# Swapping side chains in a minibinder against the Myrnavirus minor tail protein

The target is the minor tail protein of Myrnavirus.

Target sequence: MTIRPSKAKKKPVEIEVVQYAPGQYTKREWLEWCPEANIGARLSKDDETGEWIMDSDLDATDFSWFIIPTLEGDHSVEDHAWVAKGVKGEFYPIRQDIFDETYLVVEVEGVRSMVFHPDIIK

Starting binder: SAAERAALKGKSPSERRKIAELIARFLMEIAKEQGASPEELLRAFSKFVKKNKSNKSELMLTEAILKAIFASQ

Backbone model:
Amino acid sequence: MTIRPSKAKKKPVEIEVVQYAPGQYTKREWLEWCPEANIGARLSKDDETGEWIMDSDLDATDFSWFIIPTLEGDHSVEDHAWVAKGVKGEFYPIRQDIFDETYLVVEVEGVRSMVFHPDIIK
Amino acid sequence: SAAERAALKGKSPSERRKIAELIARFLMEIAKEQGASPEELLRAFSKFVKKNKSNKSELMLTEAILKAIFASQ
């Protein structure tokens, strides 16, 4: 007897999502929305002394690491990945290519639309 | 990586070591990309750990892991 798959549709559910884009949000802003995030200090070279410096700046927008602890997968947040707050309040990253294929953005900064055209979101 | 995902898959509150190992690995990768040597990274991170009062136990664990990795090289 051969496996005979069924077809199903998920019930529609809206979740909060934020894209990790360089320069967009500060460490402070990320932690206010996603307190489970483990966001790293910045590594940089002091041009005057030549020494490498690591500092934690809540106003920084570029991070040495960005990790979301979950039980089910890749915990690191890549550049331009999305962070989602699931229906049970759990946070997890979604790669940009996966998000682009599987999600529609329906609200930006409190403005709703049936779909946001990429040119409008820019 | 699959290895990183497997290491974090069974995490509980007591599994903070696995997250610190992941952070240490990312620090090494970023230092390599930016041109910092392992010794330069550790020096910078050790100063950062001493300066920061928040999450100090986590930072000290990450520092210990970095030291152990460098001692093995």
């Amino acid at each position: 007897m051969t496996i005979r798959p069924s077809k199903a549709k998920k019930k529609p559910v809206e979740i909060e999502v934020v894209q990790y884009a360089p320069g967009q949000y500060t460490k402070r802003e990320w932690l206010e929305w996603c307190p489970e995030a483990n966001i790293g200090a910045r590594l940089s070279k002091d041009d005057e002394t030549g020494e490498w410096i690591m500092d934690s700046d809540l106003d920084a927008t570029d991070f040495s690491w960005f990790i979301i602890p979950t039980l089910e997968g890749d915990h690191s947040v890549e550049d331009h990945a999305w962070v989602a707050k699931g229906v049970k309040g759990e946070f997890y990253p979604i790669r940009q290519d996966i998000f682009d294929e599987t999600y529609l953005v329906v609200e930006v900064e409190g403005v709703r639309s049936m779909v946001f055209h990429p040119d409008i979101i820019k | 990586s699959a290895a990183e995902r497997a290491a974090l898959k069974g995490k509980s509150p007591s599994e903070r070591r696995k997250i610190a190992e992941l952070i240490a690995r990312f620090l090494m990768e970023i230092a390599k990309e930016q041109g910092a040597s392992p010794e330069e990274l550790l020096r910078a991170f050790s100063k950062f750990v001493k300066k920061n009062k928040s999450n100090k136990s986590e930072l000290m664990l990450t520092e210990a892991i970095l030291k152990a990795i460098f001692a093995s090289q």

Every structure and binding effect here is computed, so however plausible it looks, none has been measured.

## Trial 1: p.Arg5Lys/p.Phe26Tyr

With p.Arg5Lys/p.Phe26Tyr, predicted binding is unchanged. Binder position 5, in helix 1, makes no lasting contact either way. In helix 2, Tyr26 keeps the ring against target Trp65 and Ile67 and adds a hydrogen bond to Ser76, without apparent benefit. The starting design remains the incumbent.

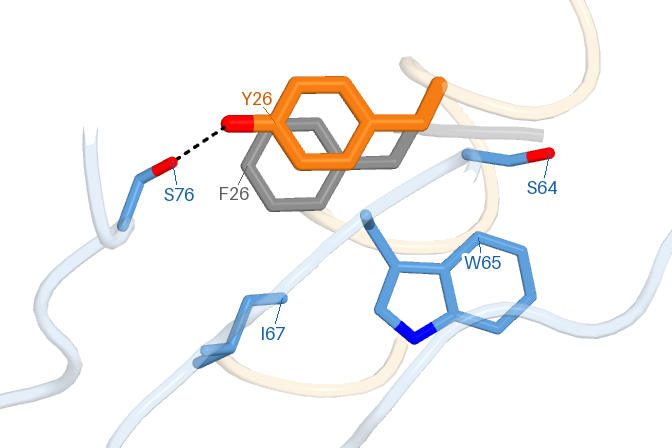
The p.Phe26Tyr swap, old side chain in gray and new in orange, with target Ser64, Trp65, Ile67 and Ser76 in blue. Dashes in these pictures mark polar contacts in a single prediction; the text counts only contacts that most of the models share.

## Trial 2: p.Glu40Lys/p.Phe48Tyr

The helix 3 pair p.Glu40Lys/p.Phe48Tyr is expected to leave affinity about level. Lys40 still touches target Trp52 but lacks the glutamate's hydrogen bond to it. Tyr48 keeps the phenylalanine's contacts with target Ala41, Met54, Asp55 and Ser56 and also reaches Trp65. Neither swap is kept.

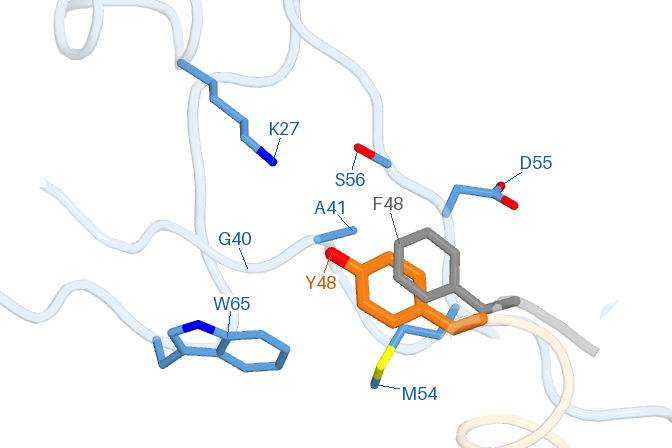
The p.Phe48Tyr swap with target Ala41, Met54, Asp55, Ser56 and Trp65.

## Trial 3: p.Ile30Lys/p.Ala36Val

The p.Ile30Lys/p.Ala36Val variant is a better predicted binder and becomes the incumbent. In helix 2, Ile30 only grazed target Leu43 and Ser64, whereas Lys30 forms a salt bridge with target Asp62. In the following loop, Val36 meets target Trp52 as alanine did, with more nonpolar surface to offer.

Binder Gln34 also gains a hydrogen bond to the target's Leu43 backbone, while Glu40 loses its bond to Trp52. The charge pairing is an appealing explanation, but either swap could contribute.

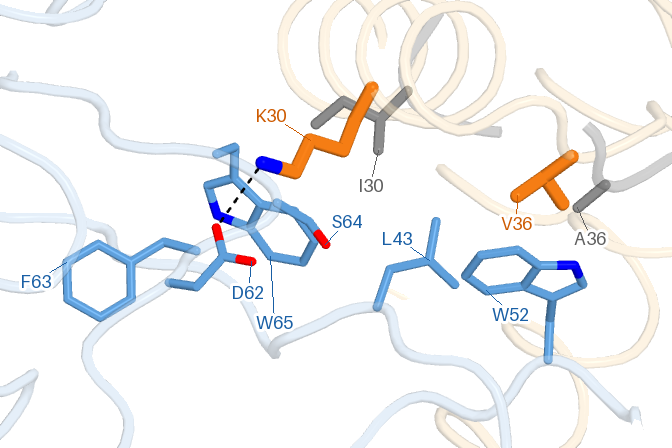
The p.Ile30Lys/p.Ala36Val swaps with target Leu43, Trp52, Asp62 and Ser64.

## Trial 4: p.Leu22Arg/p.Phe45Lys

Together, p.Leu22Arg/p.Phe45Lys are predicted to destabilize the complex severely. Leu22 in helix 2 rested against target Ile67, and Phe45 in helix 3 against target Met54 and Trp65. The variant cannot be placed reliably, so its contacts are unknown. Putting charges against these nonpolar partners is probably costly, and the incumbent stays.

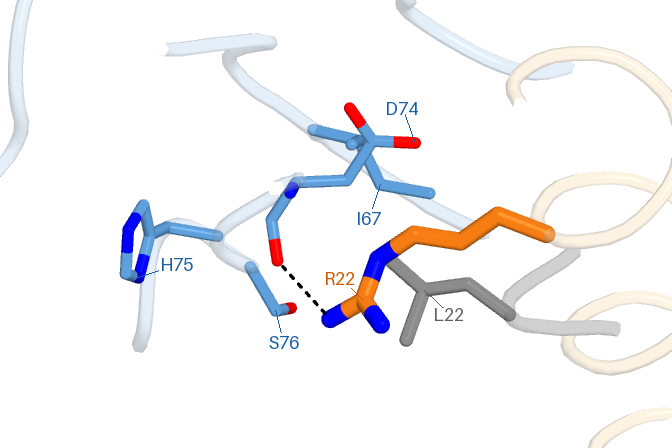
The p.Leu22Arg swap with target Ile67, Asp74, His75 and Ser76.

## Trial 5: p.Phe26Gln

Predicted binding is greatly improved by p.Phe26Gln, which gives a new incumbent. Like the phenylalanine, Gln26 lies against target Trp65 and Ser76, but it also hydrogen-bonds to the target backbone at Phe66 and Val77. Nearby, binder Lys30 picks up target Ser64, and binder Leu27 loses Trp65.

This swap stands alone, so it earns the credit. A slim, flexible side chain may fit here better than a ring, and an amide can both donate and accept backbone hydrogen bonds.

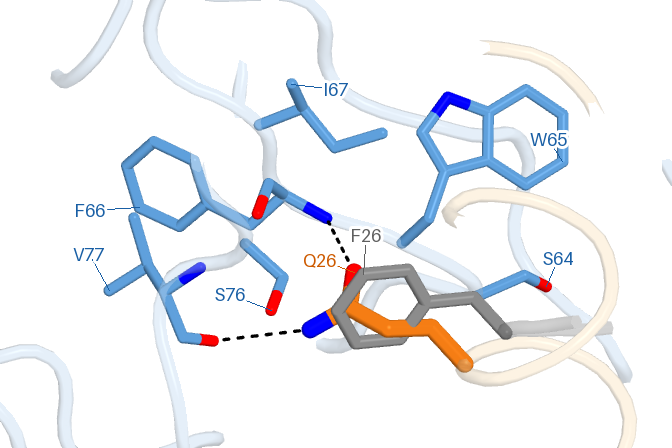
The p.Phe26Gln swap with target Trp65, Phe66, Ser76 and Val77.

## Trial 6: p.Leu22Ile/p.Phe45Glu

The p.Leu22Ile/p.Phe45Glu design is a far poorer predicted binder and is dropped. Ile22 keeps target Ile67 but loses the leucine's contact with Asp74. Glu45 only skims target Met54 and gives up Trp65. Replacing an aromatic ring with an acid on this nonpolar patch seems the likelier cause, though the swaps are not tested separately.

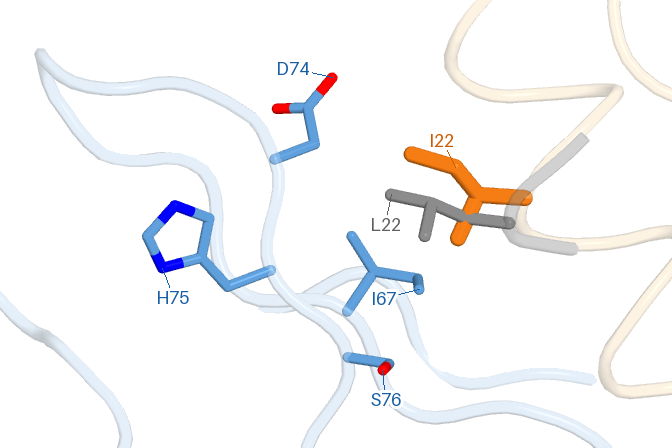
The p.Leu22Ile swap with target Ile67, Asp74, His75 and Ser76.

## Trial 7: p.Leu22Asp/p.Phe48Tyr

The pair p.Leu22Asp/p.Phe48Tyr is expected to reduce affinity sharply, so the incumbent holds. The binder settles in a different pose: Asp22 loses the leucine's hold on target Ile67 and Asp74, and Tyr48 leaves the Met54 patch for target Leu43 and Trp52. Since Tyr48 was tolerated in trial 2, suspicion falls on Asp22, which offers little nonpolar surface and could repel Asp74.

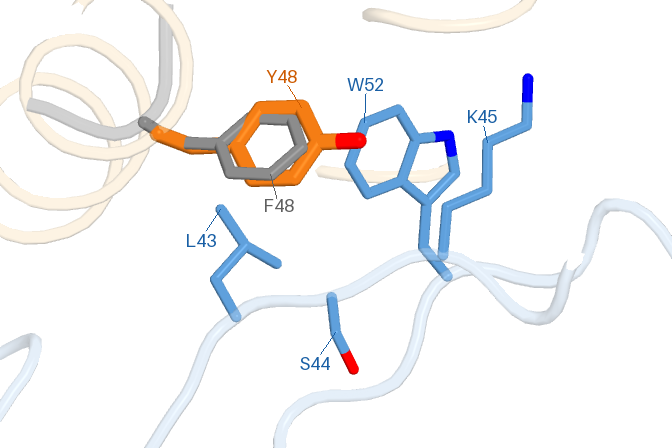
The p.Phe48Tyr swap, with the old binder overlaid on the new pose, beside target Leu43, Ser44, Lys45 and Trp52.

## Trial 8: p.Ala31Phe/p.Gln34Ile

In helix 2, p.Ala31Phe/p.Gln34Ile makes no real difference to predicted binding and is set aside. Ala31 brushed target Leu43, yet the larger Phe31 finds no stable partner. Ile34 keeps target Trp52 but cannot make glutamine's hydrogen bond to the Leu43 backbone. Gains elsewhere, including a bond from binder Asn52 to target Ser56, may offset the losses.

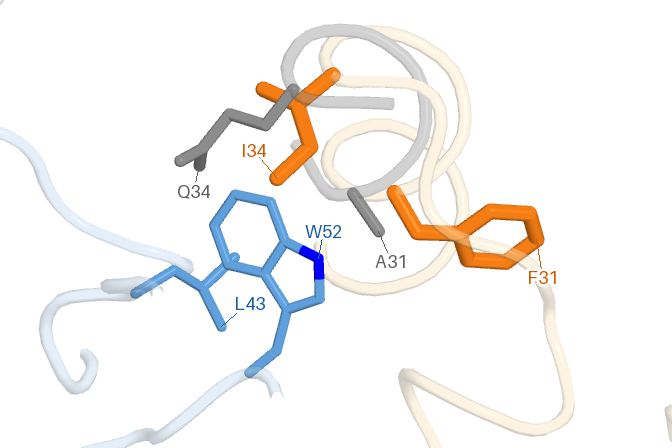
The p.Ala31Phe/p.Gln34Ile swaps with target Leu43 and Trp52.

## Trial 9: p.Gln26Met/p.Phe45Leu

Predicted binding holds steady with p.Gln26Met/p.Phe45Leu, and the incumbent is retained. Met26 gives up the backbone hydrogen bonds but touches target Ile67 as well as Trp65 and Ser76. Leu45 keeps target Met54 and loses Trp65.

This refines the lesson of trial 5. Those hydrogen bonds appear replaceable, and the slender shape shared by glutamine and methionine may matter more. At position 45, a smaller nonpolar residue seems acceptable.

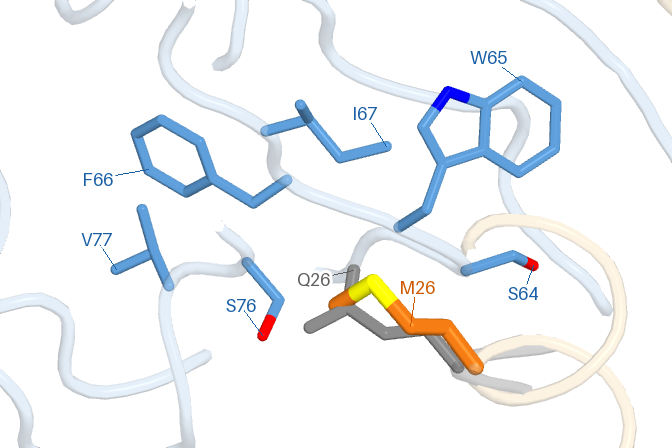
The p.Gln26Met swap with target Trp65, Phe66, Ile67, Ser76 and Val77.

## Trial 10: p.Ile23Met

On its own, p.Ile23Met is predicted to be neutral and is not adopted. Both side chains sit in helix 2 against target Trp65 and Ile67, suggesting that nonpolar character matters more than branching. Binder Leu27 gains a backbone-to-backbone hydrogen bond with target Ser64, while contacts with target Asp55 and Asn38 lapse elsewhere.

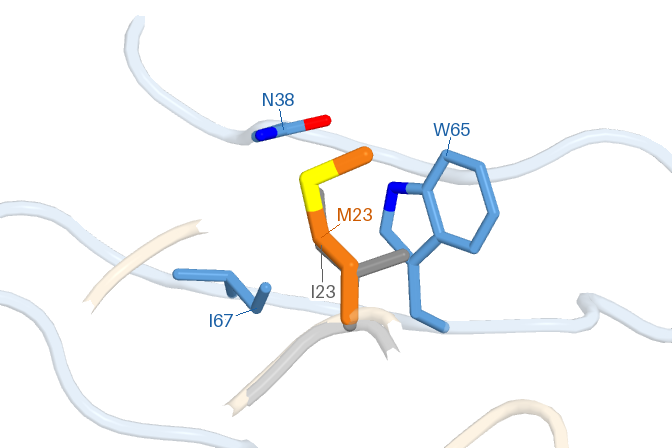
The p.Ile23Met swap with target Asn38, Trp65 and Ile67.

## Trial 11: p.Ile19Phe/p.Gln34Lys

The helix 2 swaps p.Ile19Phe/p.Gln34Lys are predicted to stabilize the complex, and both enter the incumbent. Ile19 touched only target Asp74, while the broader Phe19 also reaches Asn38 and Ile67.

Lys34 preserves glutamine's contact with target Trp52 and its hydrogen bond to the Leu43 backbone. It also leans on Leu43 and joins binder Lys30 in pairing with target Asp62. Lysine plausibly suits this spot because it combines a long nonpolar stem with a charged tip, but its share of the gain cannot be separated from that of Phe19.

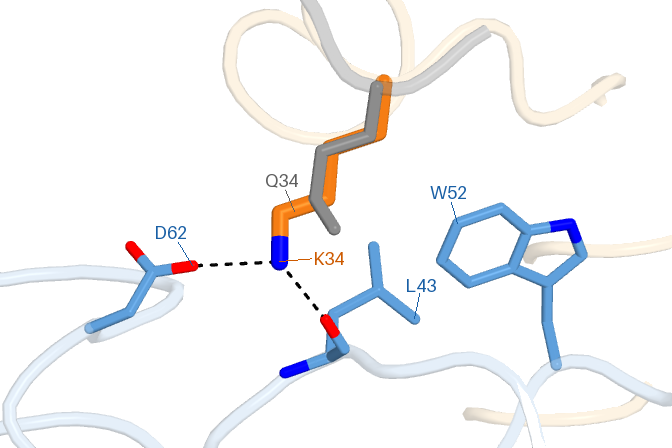
The p.Gln34Lys swap with target Leu43, Trp52 and Asp62.

## Trial 12: p.Glu15Gln/p.Phe48Tyr

No shift in affinity is expected from p.Glu15Gln/p.Phe48Tyr, and neither swap goes forward. Binder position 15, in helix 2, stays out of regular contact with the target. Tyr48 keeps target Ala41 and Met54 and trades the Asp55 contact for a hydrogen bond to Ser56, apparently an even exchange.

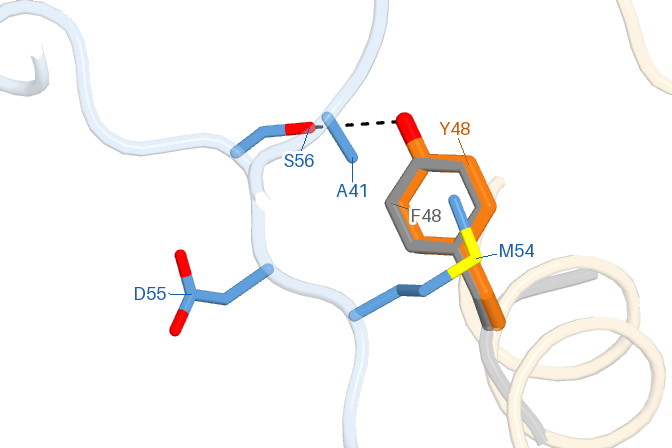
The p.Phe48Tyr swap with target Ala41, Met54, Asp55 and Ser56.

## Trial 13: p.Ile23Met

Tried on the updated incumbent, p.Ile23Met again leaves predicted binding unchanged. Methionine covers target Trp65 and Ile67 just as isoleucine does, so Ile23 stays.

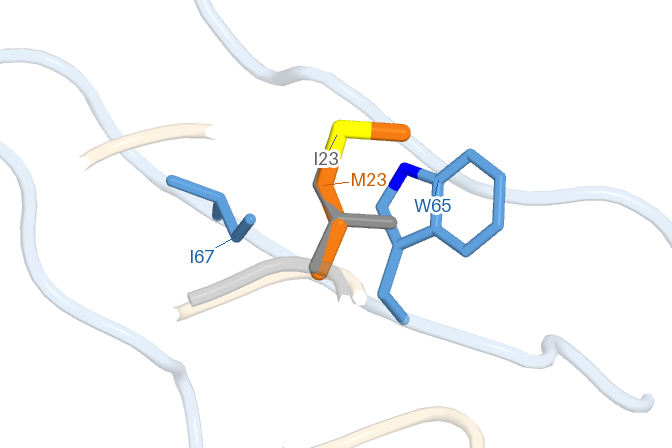
The p.Ile23Met swap with target Trp65 and Ile67.

## Trial 14: p.Phe48Leu

The p.Phe48Leu variant is about as good a predicted binder as the incumbent, which remains in place. Leu48 lets go of target Asp55 but keeps Ala41 and Met54. Covering these nonpolar residues seems to be the main job here, and it does not require a ring.

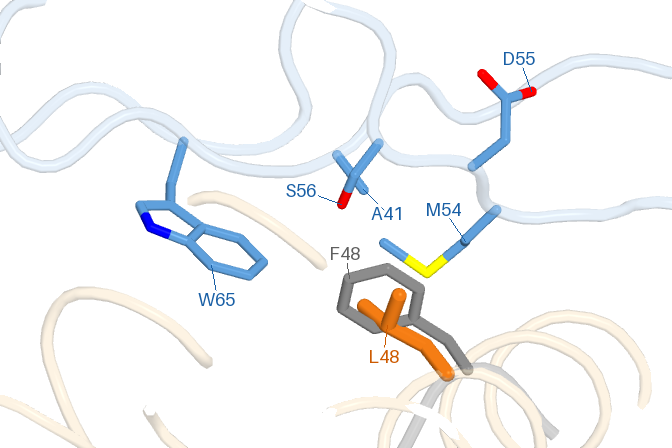
The p.Phe48Leu swap with target Ala41, Met54, Asp55, Ser56 and Trp65.

## Trial 15: p.Ala44Arg

With p.Ala44Arg, predicted binding is greatly reduced, and the swap is discarded. Ala44, in helix 3, nestles against target Trp52 and Ile53. Arg44 still touches Trp52 and hydrogen-bonds to its backbone, but loses Ile53. The salt bridge from binder Lys47 to target Glu51 also disappears, as does binder Leu27's contact with target Met54. Arginine is probably too bulky for the helix to sit closely against this strand.

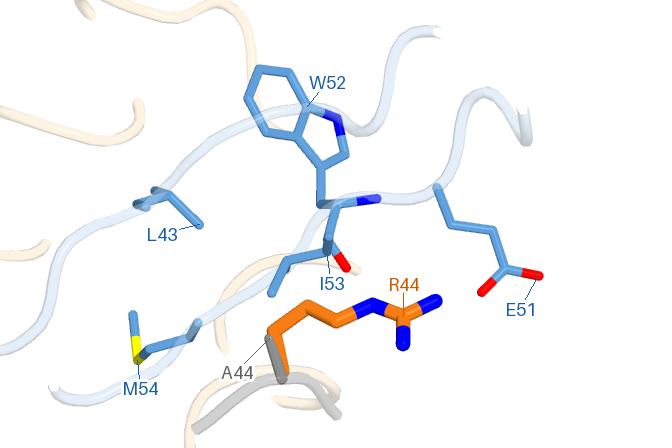
The p.Ala44Arg swap with target Glu51, Trp52, Ile53 and Met54.

## Trial 16: p.Ala7Lys/p.Ile23Met

Expected affinity stays much the same with p.Ala7Lys/p.Ile23Met, as does the incumbent. Neither alanine nor lysine at binder position 7, in helix 1, engages the target consistently. Met23 once more reproduces the contacts with target Trp65 and Ile67.

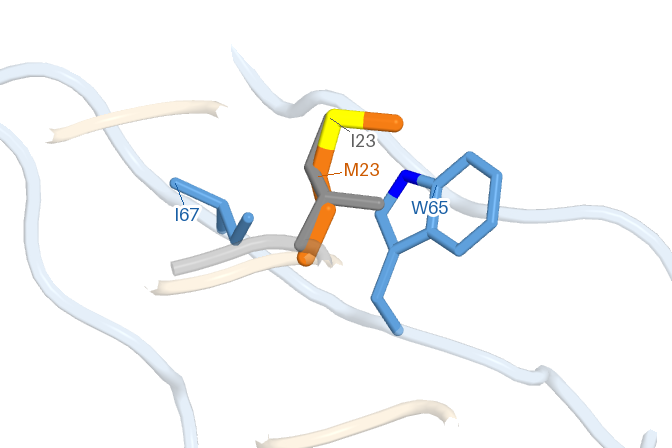
The p.Ile23Met swap with target Trp65 and Ile67.

## Trial 17: p.Glu58Leu

In helix 4, p.Glu58Leu has no appreciable effect on predicted binding and is left behind. Both side chains merely graze target Asn38. Binder Ser1 and Ala3 make new contacts around target Pro35, with no evident payoff.

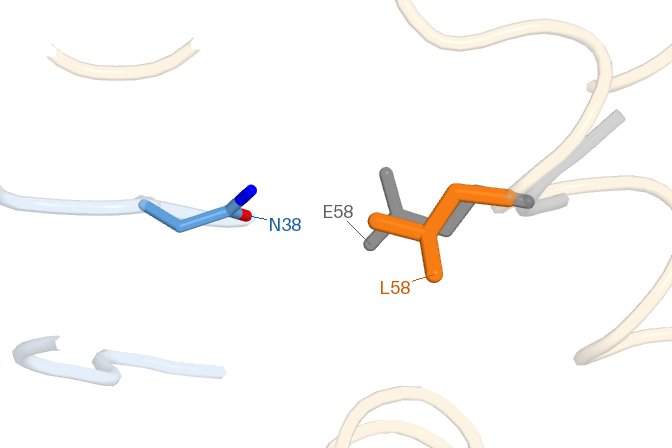
The p.Glu58Leu swap with target Asn38.

## Trial 18: p.Lys51Leu

The p.Lys51Leu swap is predicted to leave the complex about equally stable. Lys51, in helix 3, has only a glancing contact with target Met54, and Leu51 has no persistent one. The position seems too peripheral for added hydrophobicity to help, and lysine stays.

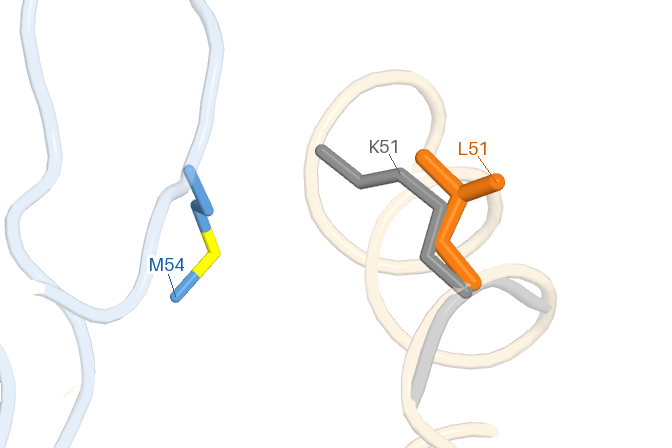
The p.Lys51Leu swap with target Met54.

## Trial 19: p.Leu22Phe/p.Phe48Ile

The combination p.Leu22Phe/p.Phe48Ile is a poorer predicted binder and is not kept. Phe22 adds target His75 and Ser76 to the leucine's partners, Ile67 and Asp74. However, neighboring Gln26 loses its bonds to the target's Phe66 and Val77 backbone and bonds to Ser76 instead. Ile48 keeps target Met54 but loses Ala41 and Asp55. Crowding by Phe22, thinner coverage by Ile48, or both could be responsible.

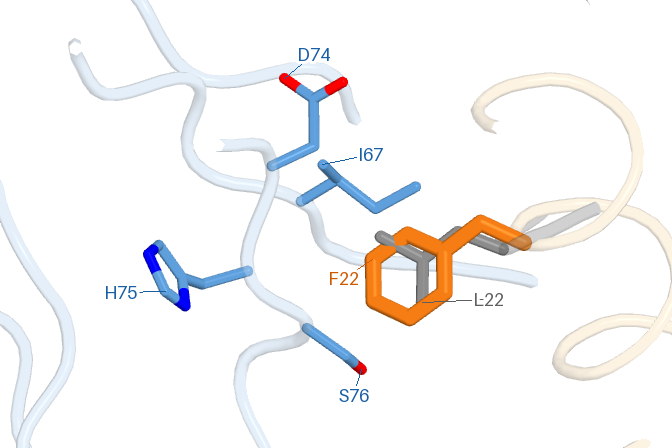
The p.Leu22Phe swap with target Ile67, Asp74, His75 and Ser76.

## The resulting design

The best design overall comes from trial 11 and carries p.Ile19Phe/p.Phe26Gln/p.Ile30Lys/p.Gln34Lys/p.Ala36Val. It is a far better predicted binder than the starting design, and its interface is modelled with confidence.

Final binder: SAAERAALKGKSPSERRKFAELIARQLMEKAKEKGVSPEELLRAFSKFVKKNKSNKSELMLTEAILKAIFASQ

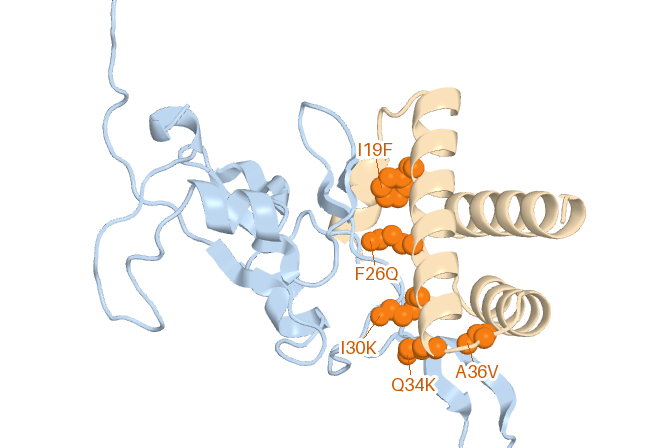
The final complex, with the target in pale blue, the binder in pale orange and the side chains that differ from the start as orange spheres.

## What this target wants from a binder

The predictions favor nonpolar side chains from helices 2 and 3 over target Met54, Trp65 and Ile67. On the binder, that means leucine at 22, isoleucine or methionine at 23, and phenylalanine or leucine at 45. Position 48 accepts phenylalanine, tyrosine or leucine, all able to cover target Ala41 and Met54.

Binder position 26 does best with a slender residue: glutamine gives the clearest single gain, and methionine matches it alongside Leu45. Lysines at 30 and 34 complement target Asp62, while Phe19 reaches target Ile67 and Val36 meets Trp52. These four arrived in pairs, so their individual value is uncertain.

The predictions argue for keeping alanine at binder position 44, where arginine is very costly, and for avoiding charges at 22 and 45, although that evidence also comes from paired swaps. Swaps at the fringe of the interface offer little, and an added hydrogen bond is no guarantee of better predicted binding.